This site on a putative pterin-4-alpha-carbinolamine dehydratase from Bacteroidota poses a problem of mixed chemistry. Its largely helical surface sets leucines and prolines among acidic and basic side chains, so a binder must cover nonpolar patches without burying charges that have no partner. The binder here is an antibody Fv. Every structure and binding effect described below is a computational prediction, not a measurement.

Target sequence: MKPVLTDSELHLAIPTLKAWKIENDHLVKHFRFDDFSEAFAFMSRVALLSEKLNHHAHWLAVYNKVSLSLQTHEAGGITEKDLEFARMVDDFAD

Starting design: VH: EVQLVESGGGLVQPGGSLRLSCAASGYTFKSYLMHWVRQAPGKGLEWIGGIVARNGQTIFSPKFKGRFTISADTSKNTAYLQMNSLRAEDTAVYYCARALIALLFAYWGQGTLVTVSS VL: DIQMTQSPSSLSASVGDRVTITCRASSSDKDIVVHWYQQKPGKAPKLLIYSASALDSGVPSRFSGSRSGTDFTLTISSLQPEDFATYYCQQSSDTATFGQGTKVEIK

Backbone model:
């Protein structure tokens, strides 16, 4: 099982991500798209990533807005699995 | 695959300057911290500092803060270590290392030797 | 700044021996994370164990790590000829500090 990251580790890791933040022990990012079709395309890529990594975000979508909230439930906190997920989501635009 | 290649090492006189380069490939350069670690001949490892390529933010070991400068050029996927006013005790192999997270040095280059001698 | 006192400085052992290397952190802060590296002559260090006890990918299972308070231990359960190397612990907090290293020599 991957260990929960310390506050020092998170402090150094967050600046390497694209606008992810810590909220309630979750790694959180909010996305806005032009329309529902673009939001749905993004969510489809997230779903494929979730299957690949066997790691699933809590997510909320309303029309063109998607929010992702990441934590490793079995560890009770943010782990390197959450960072990997966030980085791969960031790579969607690149 | 992740590859890190240091360059710029060599012989330099005391008081001189030298810029080391670390060319990175096989990963998204902006998404990870890049660090410099040195090892004097026959001695242990010393962390110098690191950089977040995305925004240019640096961190330094207290020993090296103010002594060396770390920078990155994201268009070239390259990090740099600028060393000024070099002394004999700065003679070492200099490694770049990519962190997986924070200060976990998961990938290392082969190192470049800097010799400071008259 | 956190100091890592590593012991022993060197040891000689036979193939098949159980080898134990320890590092002690100068601070009892629970925020300290320790990693272990192997370095062979003329080569860059290689990550073995991270976060005290997690094995890096491809590292043989004879390597293990543990923590008790401020004491961190690397164990090689059955020493092999390819384990001749110098081993370093490294604390990770807001800074990184390495122990002085332990040279493991095969008899």
């Amino acid at each position: 099982m991957k260990p929960v990251l310390t506050d020092s580790e998170l402090h150094l890791a967050i600046p390497t991500l694209k606008a992810w933040k810590i909220e309630n022990d979750h790694l959180v990012k909010h996305f806005r798209f032009d329309d529902f079709s673009e939001a749905f395309a993004f969510m489809s890529r997230v779903a494929l990533l979730s299957e690949k990594l066997n790691h699933h975000a809590h997510w909320l979508a309303v029309y063109n807005k998607v929010s992702l909230s990441l934590q490793t439930h079995e560890a009770g906190g943010i782990t390197e699995k959450d960072l990997e997920f966030a980085r791969m989501v960031d790579d969607f635009a690149d | 695959e992740v590859q890190l290649v240091e360059s710029g090492g060599g012989l330099v006189q005391p008081g001189g300057s030298l810029r080391l380069s670390c060319a990175a490939s096989g990963y998204t350069f902006k998404s990870y911290l890049m660090h410099w670690v040195r090892q004097a001949p026959g001695k242990g490892l010393e962390w110098i500092g690191g950089i977040v390529a995305r925004n240019g933010q640096t961190i330094f070991s207290p020993k090296f803060k103010g002594r060396f400068t770390i920078s990155a050029d994201t268009s070239k996927n390259t990090a740099y270590l600028q060393m000024n006013s070099l002394r004999a005790e700065d003679t070492a192999v200099y490694y770049c290392a990519r962190a997986l997270i924070a200060l976990l040095f998961a990938y290392w280059g082969q190192g470049t030797l800097v010799t400071v001698s008259s | 700044d956190i100091q890592m006192t590593q012991s022993p400085s060197s040891l000689s052992a036979s193939v098949g021996d159980r080898v134990t290397i320890t590092c002690r952190a100068s601070s009892s802060d629970k925020d300290i994370v320790v990693h272990w590296y192997q370095q062979k002559p003329g080569k860059a260090p290689k990550l073995l164990i991270y976060s005290a006890s997690a094995l890096d990918s491809g590292v043989p299972s004879r390597f293990s790590g543990s923590r008790s308070g401020t004491d961190f231990t690397l164990t090689i359960s059955s020493l092999q000829p390819e384990d001749f190397a110098t081993y370093y612990c490294q604390q990770s907090s807001d800074t990184a500090t390495f122990g002085q290293g332990t040279k493991v020599e095969i008899k």

Binder residues carry HC or LC for the heavy or light chain, and unprefixed residues belong to the target. Numbering is sequential along each chain. Each trial modifies the incumbent, the best design so far, and is judged against it.

At the start, CDR-H1 meets Thr16, Arg87 and Asp91, CDR-H2 covers Pro15 to Leu17, and CDR-H3 rests on Glu9 and Leu83. All three loops converge on Leu12, while the light chain touches the target's N-terminal stretch.

## Trial 1: HC 30 and 32

HC K30T + Y32D is predicted to be strongly deleterious. In the incumbent, HC Tyr32 lies against Arg87, while HC Lys30 only grazes Thr16. Aspartate might seem a natural partner for arginine, yet the variant cannot be reliably placed on the target. Losing the aromatic surface is a plausible cause, although the paired changes cannot be separated.

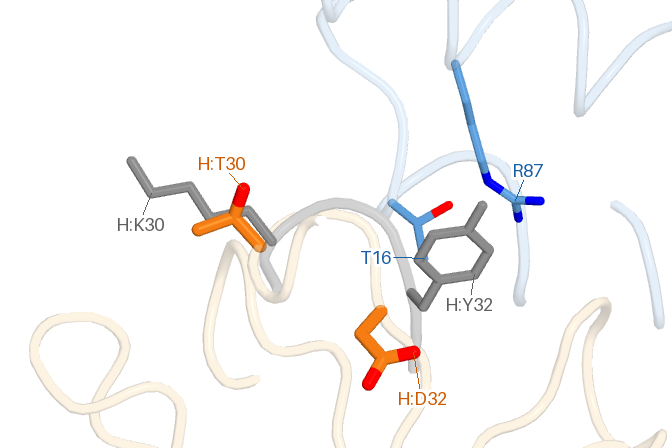
HC K30T + Y32D near Thr16 and Arg87, with old side chains in gray, new ones in orange and target residues in blue. These views use one predicted model apiece and draw its polar contacts as dashes; the description keeps to bonds found in a majority of the models.

## Trial 2: HC 59 and LC 94

With HC I59T + LC D94Y, the predicted effect is neutral. The smaller HC Thr59 gives up most of the contact with Leu12. Meanwhile LC Tyr94 settles against Ser8 and His11, where the aspartate merely brushed Ser8, and HC Gln57 picks up Pro15. Gains and losses may cancel, or neither may matter much. The starting design stays.

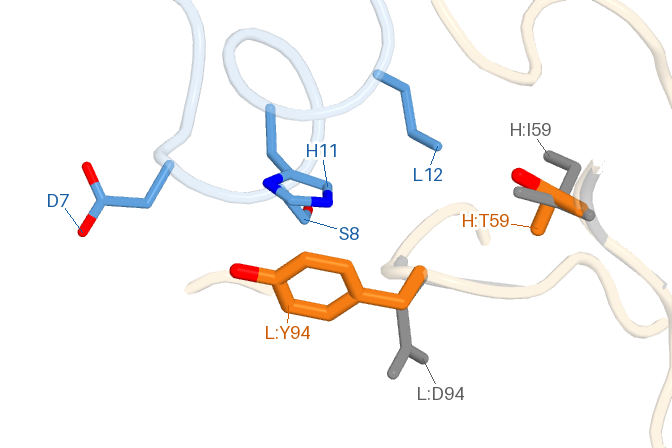
HC I59T + LC D94Y with target Asp7, Ser8, His11 and Leu12.

## Trial 3: HC 54

HC R54Y gives a far poorer predicted binder. HC Arg54 donates a hydrogen bond to the Thr16 backbone and leans on Leu17, whereas the tyrosine variant has no dependable binding orientation. A rigid ring probably cannot reproduce the reach and donor geometry of arginine.

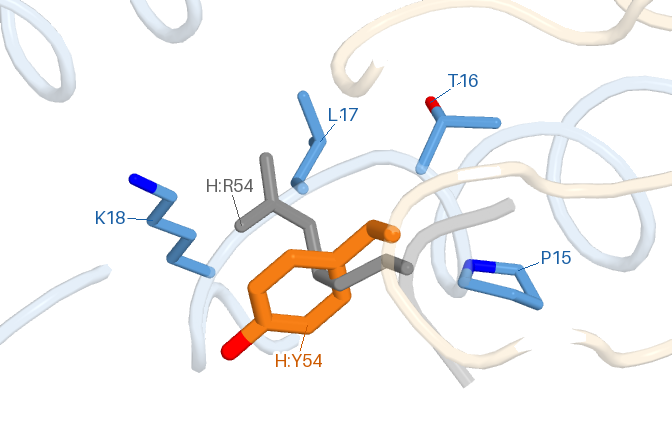
HC R54Y beside target Pro15, Thr16, Leu17 and Lys18.

## Trial 4: HC 31 and 55

The modelled interface deteriorates sharply with HC S31A + N55L. HC Ser31 sits against Arg87 and makes backbone hydrogen bonds with it and Thr16, while HC Asn55 skims Pro15. The variant's placement is too uncertain to show new contacts. Alanine may disturb a close polar fit, but the leucine could also be responsible.

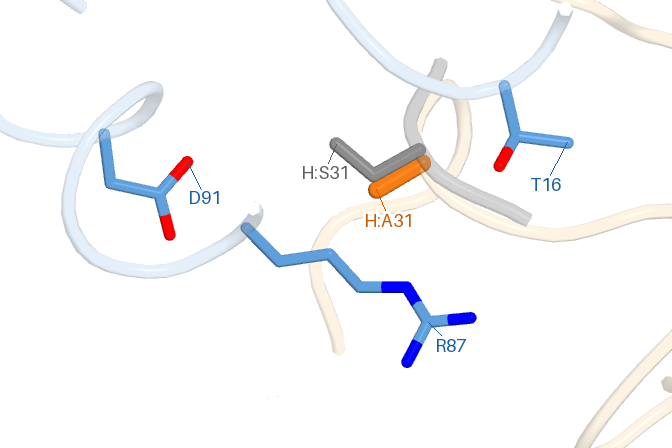
HC S31A with target Thr16, Arg87 and Asp91.

## Trial 5: HC 28 and 31

For HC T28S + S31R, the predicted effect is strongly negative. The changes involve both the hydrogen bond from HC Thr28 to Asp91 and the contact of HC Ser31 with Arg87, and no convincing complex emerges. Serine at HC 28 retains a hydroxyl, so suspicion falls more on placing a bulky cation beside Arg87.

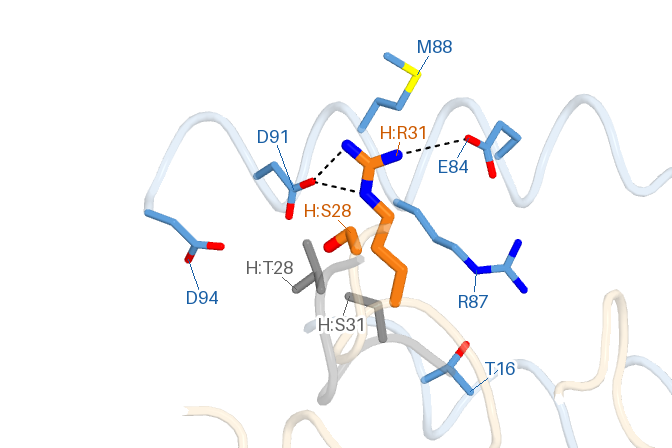
HC T28S + S31R facing target residues that include Thr16, Arg87 and Asp91.

## Trial 6: HC 54 and 103

The HC R54G + L103F variant is a much poorer predicted binder. Glycine removes the side chain that reached Thr16 and Leu17, while phenylalanine enlarges one that touched Leu12. The model finds no settled arrangement. The resemblance to trial 3 points toward the loss of HC Arg54, without proving it.

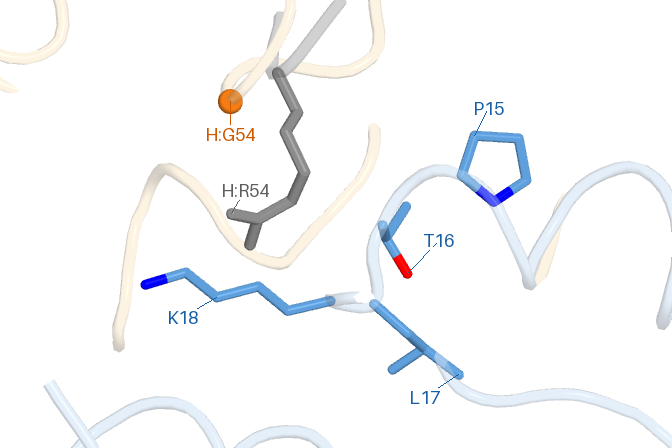
HC R54G alongside the target segment from Pro15 to Lys18.

## Trial 7: HC 32 and 103

HC Y32I + L103I has a large negative predicted effect. The original residues contact Arg87 and Leu12 respectively, but their replacements cannot be positioned with confidence. Both are hydrophobic, so greasiness alone appears insufficient. A flat ring at HC 32, the branching pattern at HC 103, or both may matter.

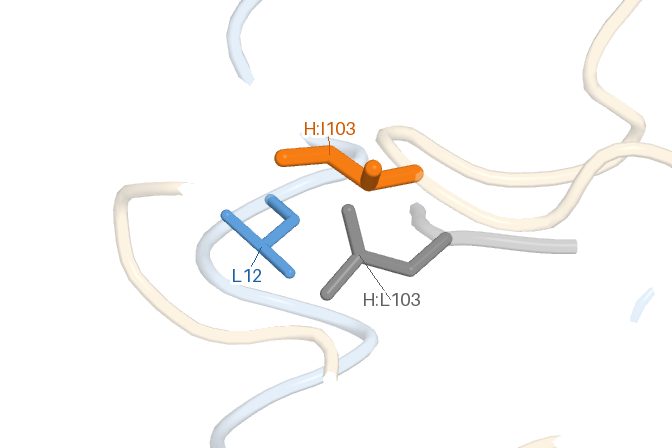
HC L103I next to target Leu12.

## Trial 8: HC 101

With HC I101V, the modelled interface improves, and the variant becomes the incumbent. Valine keeps the isoleucine's contact with Leu83 and also meets Leu5. That a smaller residue touches more suggests that removing a carbon lets the loop seat more comfortably on this nonpolar patch.

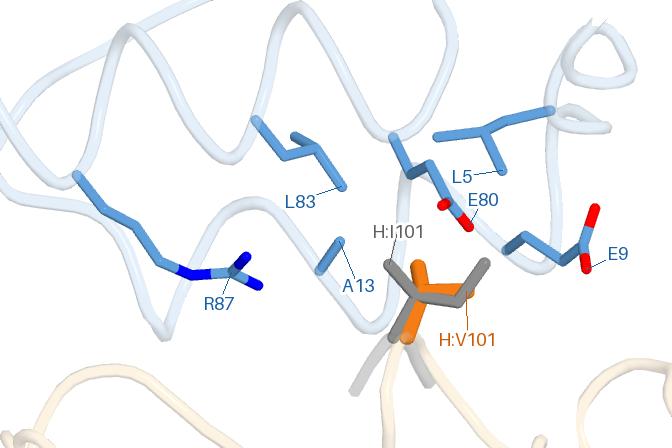
HC I101V among target residues including Leu5, Glu9 and Leu83.

## Trial 9: HC 59

HC I59L is predicted to be neutral and is not kept. Leucine rests on Leu12 just as isoleucine does. Together with trial 2, this suggests that the position is fairly forgiving about side-chain shape.

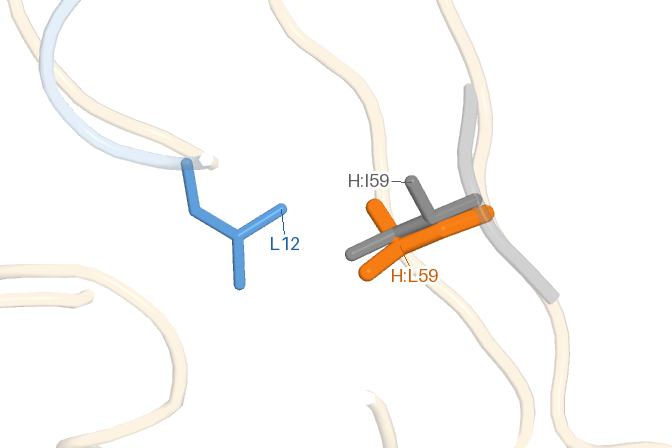
HC I59L and target Leu12.

## Trial 10: HC 53 and 103

HC A53I + L103F is predicted to be beneficial, and both changes are carried forward. HC Phe103 maintains the contact with Leu12, while HC 53 has no consistent target contact before or after. Elsewhere, HC Leu33 regains Thr16, HC Leu100 meets Glu80 and HC Val101 meets Glu9.

The added bulk may adjust how the loops sit, although neither change can take sole credit. Since phenylalanine is accommodated here, HC R54G becomes the likelier culprit in trial 6.

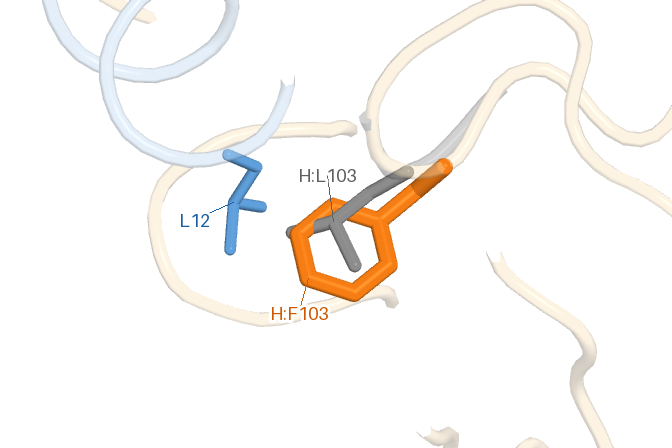
HC L103F beside target Leu12.

## Trial 11: HC 52 and 103

Under HC V52E + F103Y, the modelled interface deteriorates severely. HC Val52 covers Pro15 and Thr16, and HC Phe103 covers Leu12, but the variant lacks a trustworthy fit. Both changes put polar groups against largely nonpolar surface, where shedding water probably costs more than it returns.

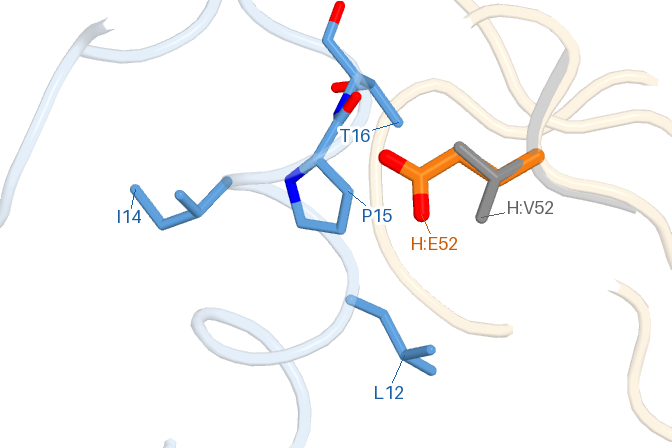
HC V52E laid onto the earlier design's pose, near target Leu12, Pro15 and Thr16.

## Trial 12: HC 100 and LC 54

HC L100F + LC A54G yields a poorer predicted binder. Phenylalanine preserves the leucine's contact with Glu80 and its backbone hydrogen bond to Arg87. The losses fall on the light chain: LC 54 no longer brushes Pro3, and LC Tyr50 loses its packing against Pro3 and Glu80 and its hydrogen bond to Glu80. Either a bulkier neighbour or a more flexible CDR-L2 could displace that tyrosine.

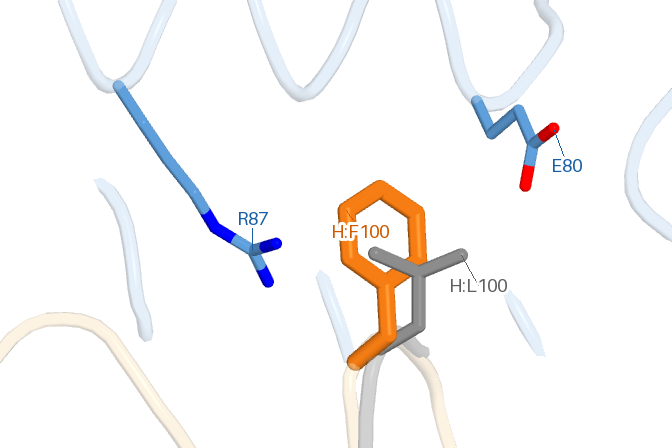
HC L100F with target Glu80 and Arg87.

## Trial 13: HC 32

The predicted effect of HC Y32S is strongly negative. Serine abandons the tyrosine's contact with Arg87 and only grazes Thr16. HC Ser31 loses its backbone hydrogen bond to Arg87, HC Leu100 leaves Glu80, and HC Arg98 now lies near the like charge of Arg87.

This single change isolates what trials 1 and 7 suggested. The ring probably holds Arg87 in a useful position, something aspartate, isoleucine and serine all seem unable to do.

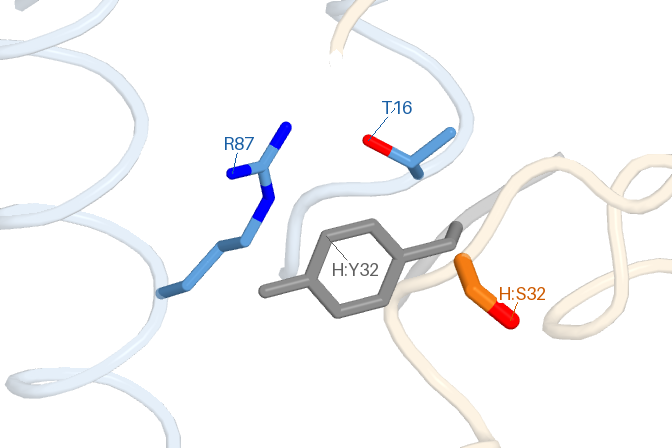
HC Y32S near target Thr16 and Arg87.

## Trial 14: HC 100 and 104

HC L100K + L104I makes a better predicted binder, which takes over as incumbent. HC Lys100 forms a salt bridge with Glu80, replacing the leucine's packing there and its backbone hydrogen bond to Arg87. HC 104, previously without a stable contact, now skims Glu9. LC Ala54 settles onto Pro3, while HC Val101 lets go of Glu9. Pairing the carboxylate with a positive charge is the most natural explanation, though HC L104I may contribute.

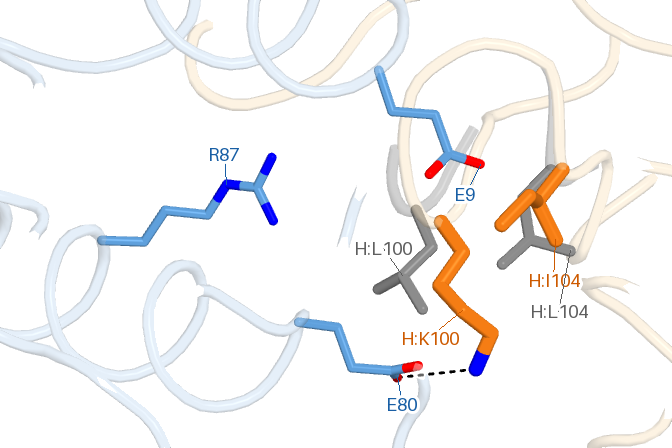
HC L100K + L104I with target Glu9, Glu80 and Arg87.

## Trial 15: HC 100 and 102

HC K100Y + A102L is predicted to be highly deleterious. Tyrosine cannot keep the salt bridge to Glu80, and leucine adds bulk where HC Ala102 already fits against Glu9 and Leu12. With no well-defined complex to inspect, lost charge pairing and crowding both remain plausible.

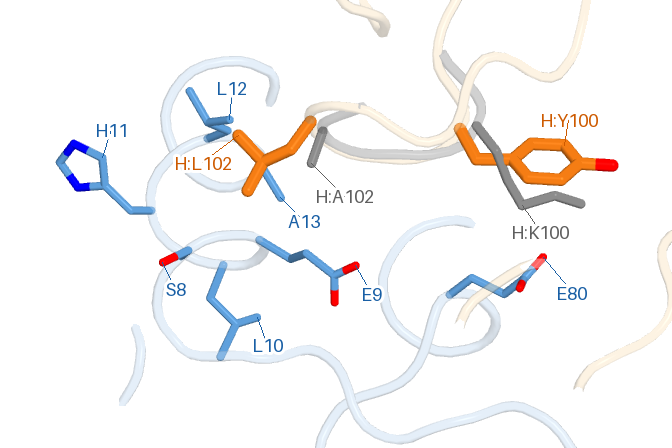
HC K100Y + A102L laid onto the earlier design's pose, with target residues including Glu9, Leu12 and Glu80.

## Trial 16: LC 94

LC D94L leaves the modelled interface about as good as before, so the incumbent stands. The aspartate has no persistent contact in this design, and leucine only just reaches Ser8 and His11. As trial 2 also suggests, this peripheral position seems to contribute little.

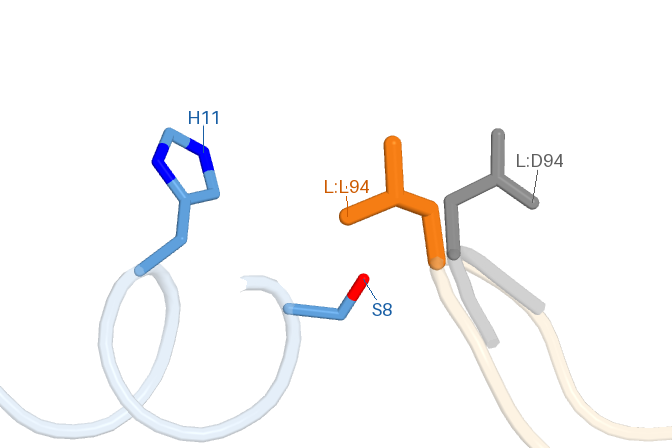
LC D94L near target Ser8 and His11.

## Trial 17: LC 93

For LC S93Y, the predicted effect is neutral, and the change is not adopted. Serine and tyrosine alike make only glancing contact with Ser8. The larger side chain apparently finds no additional surface to cover.

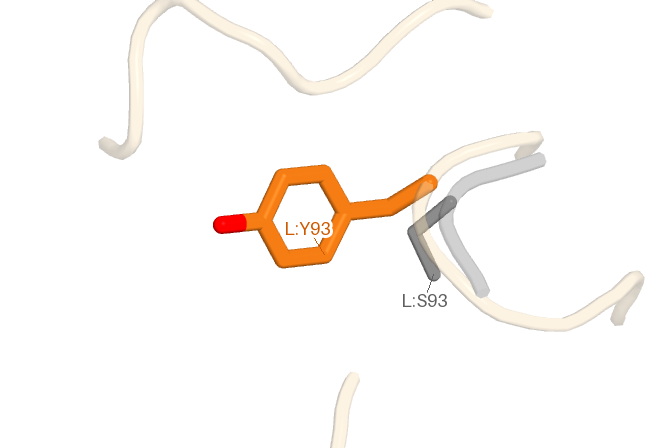
LC S93Y, with no target residue close enough to be drawn.

## The resulting design

The best design overall is the incumbent from trial 14, carrying HC A53I + L100K + I101V + L103F + L104I with an unchanged light chain. It is a far better predicted binder than the start, and its interface is modelled with confidence.

Final design: VH: EVQLVESGGGLVQPGGSLRLSCAASGYTFKSYLMHWVRQAPGKGLEWIGGIVIRNGQTIFSPKFKGRFTISADTSKNTAYLQMNSLRAEDTAVYYCARAKVAFIFAYWGQGTLVTVSS VL: DIQMTQSPSSLSASVGDRVTITCRASSSDKDIVVHWYQQKPGKAPKLLIYSASALDSGVPSRFSGSRSGTDFTLTISSLQPEDFATYYCQQSSDTATFGQGTKVEIK

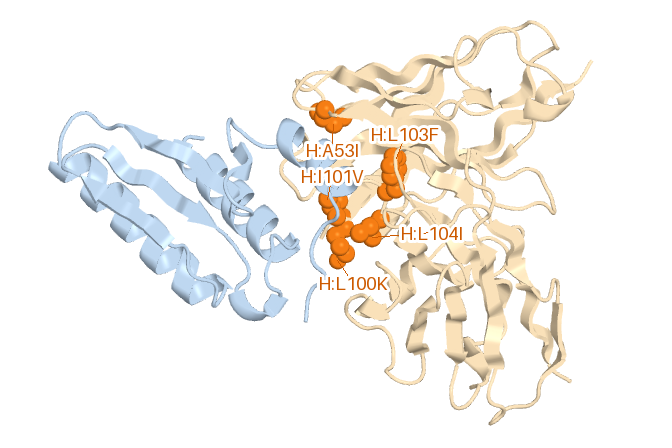
The whole final complex, with the target in pale blue, the binder in pale orange and side chains that differ from the start as orange spheres.

## What this target wants

The predictions favor a closely fitted nonpolar centre. HC Leu33, HC Ile59, the small HC Ala102 and the aromatic HC Phe103 surround Leu12, and HC Val52 covers Pro15 and Thr16. Against Leu83, valine suits HC 101 better than isoleucine.

Around that centre, they favor specific partners for the target's polar groups. Arg87 takes the ring of HC Tyr32 with the small HC Ser31 alongside, the Thr16 backbone takes the long donor HC Arg54, and Asp91 takes the hydroxyl of HC Thr28. Glu80 pairs with the positive HC Lys100 and with LC Tyr50. The evidence is cleanest at HC 32, HC 54 and HC 101, where single changes shift the outcome, while HC 59, LC 93 and LC 94 appear tolerant.

Above all, the predictions argue against giving up HC Tyr32 or HC Arg54. Less directly, through paired changes, they discourage replacing HC Ser31, adding polar groups at HC 52 or HC 103, enlarging HC Ala102, and putting an aromatic ring at HC 100, where a lysine can answer the charge of Glu80.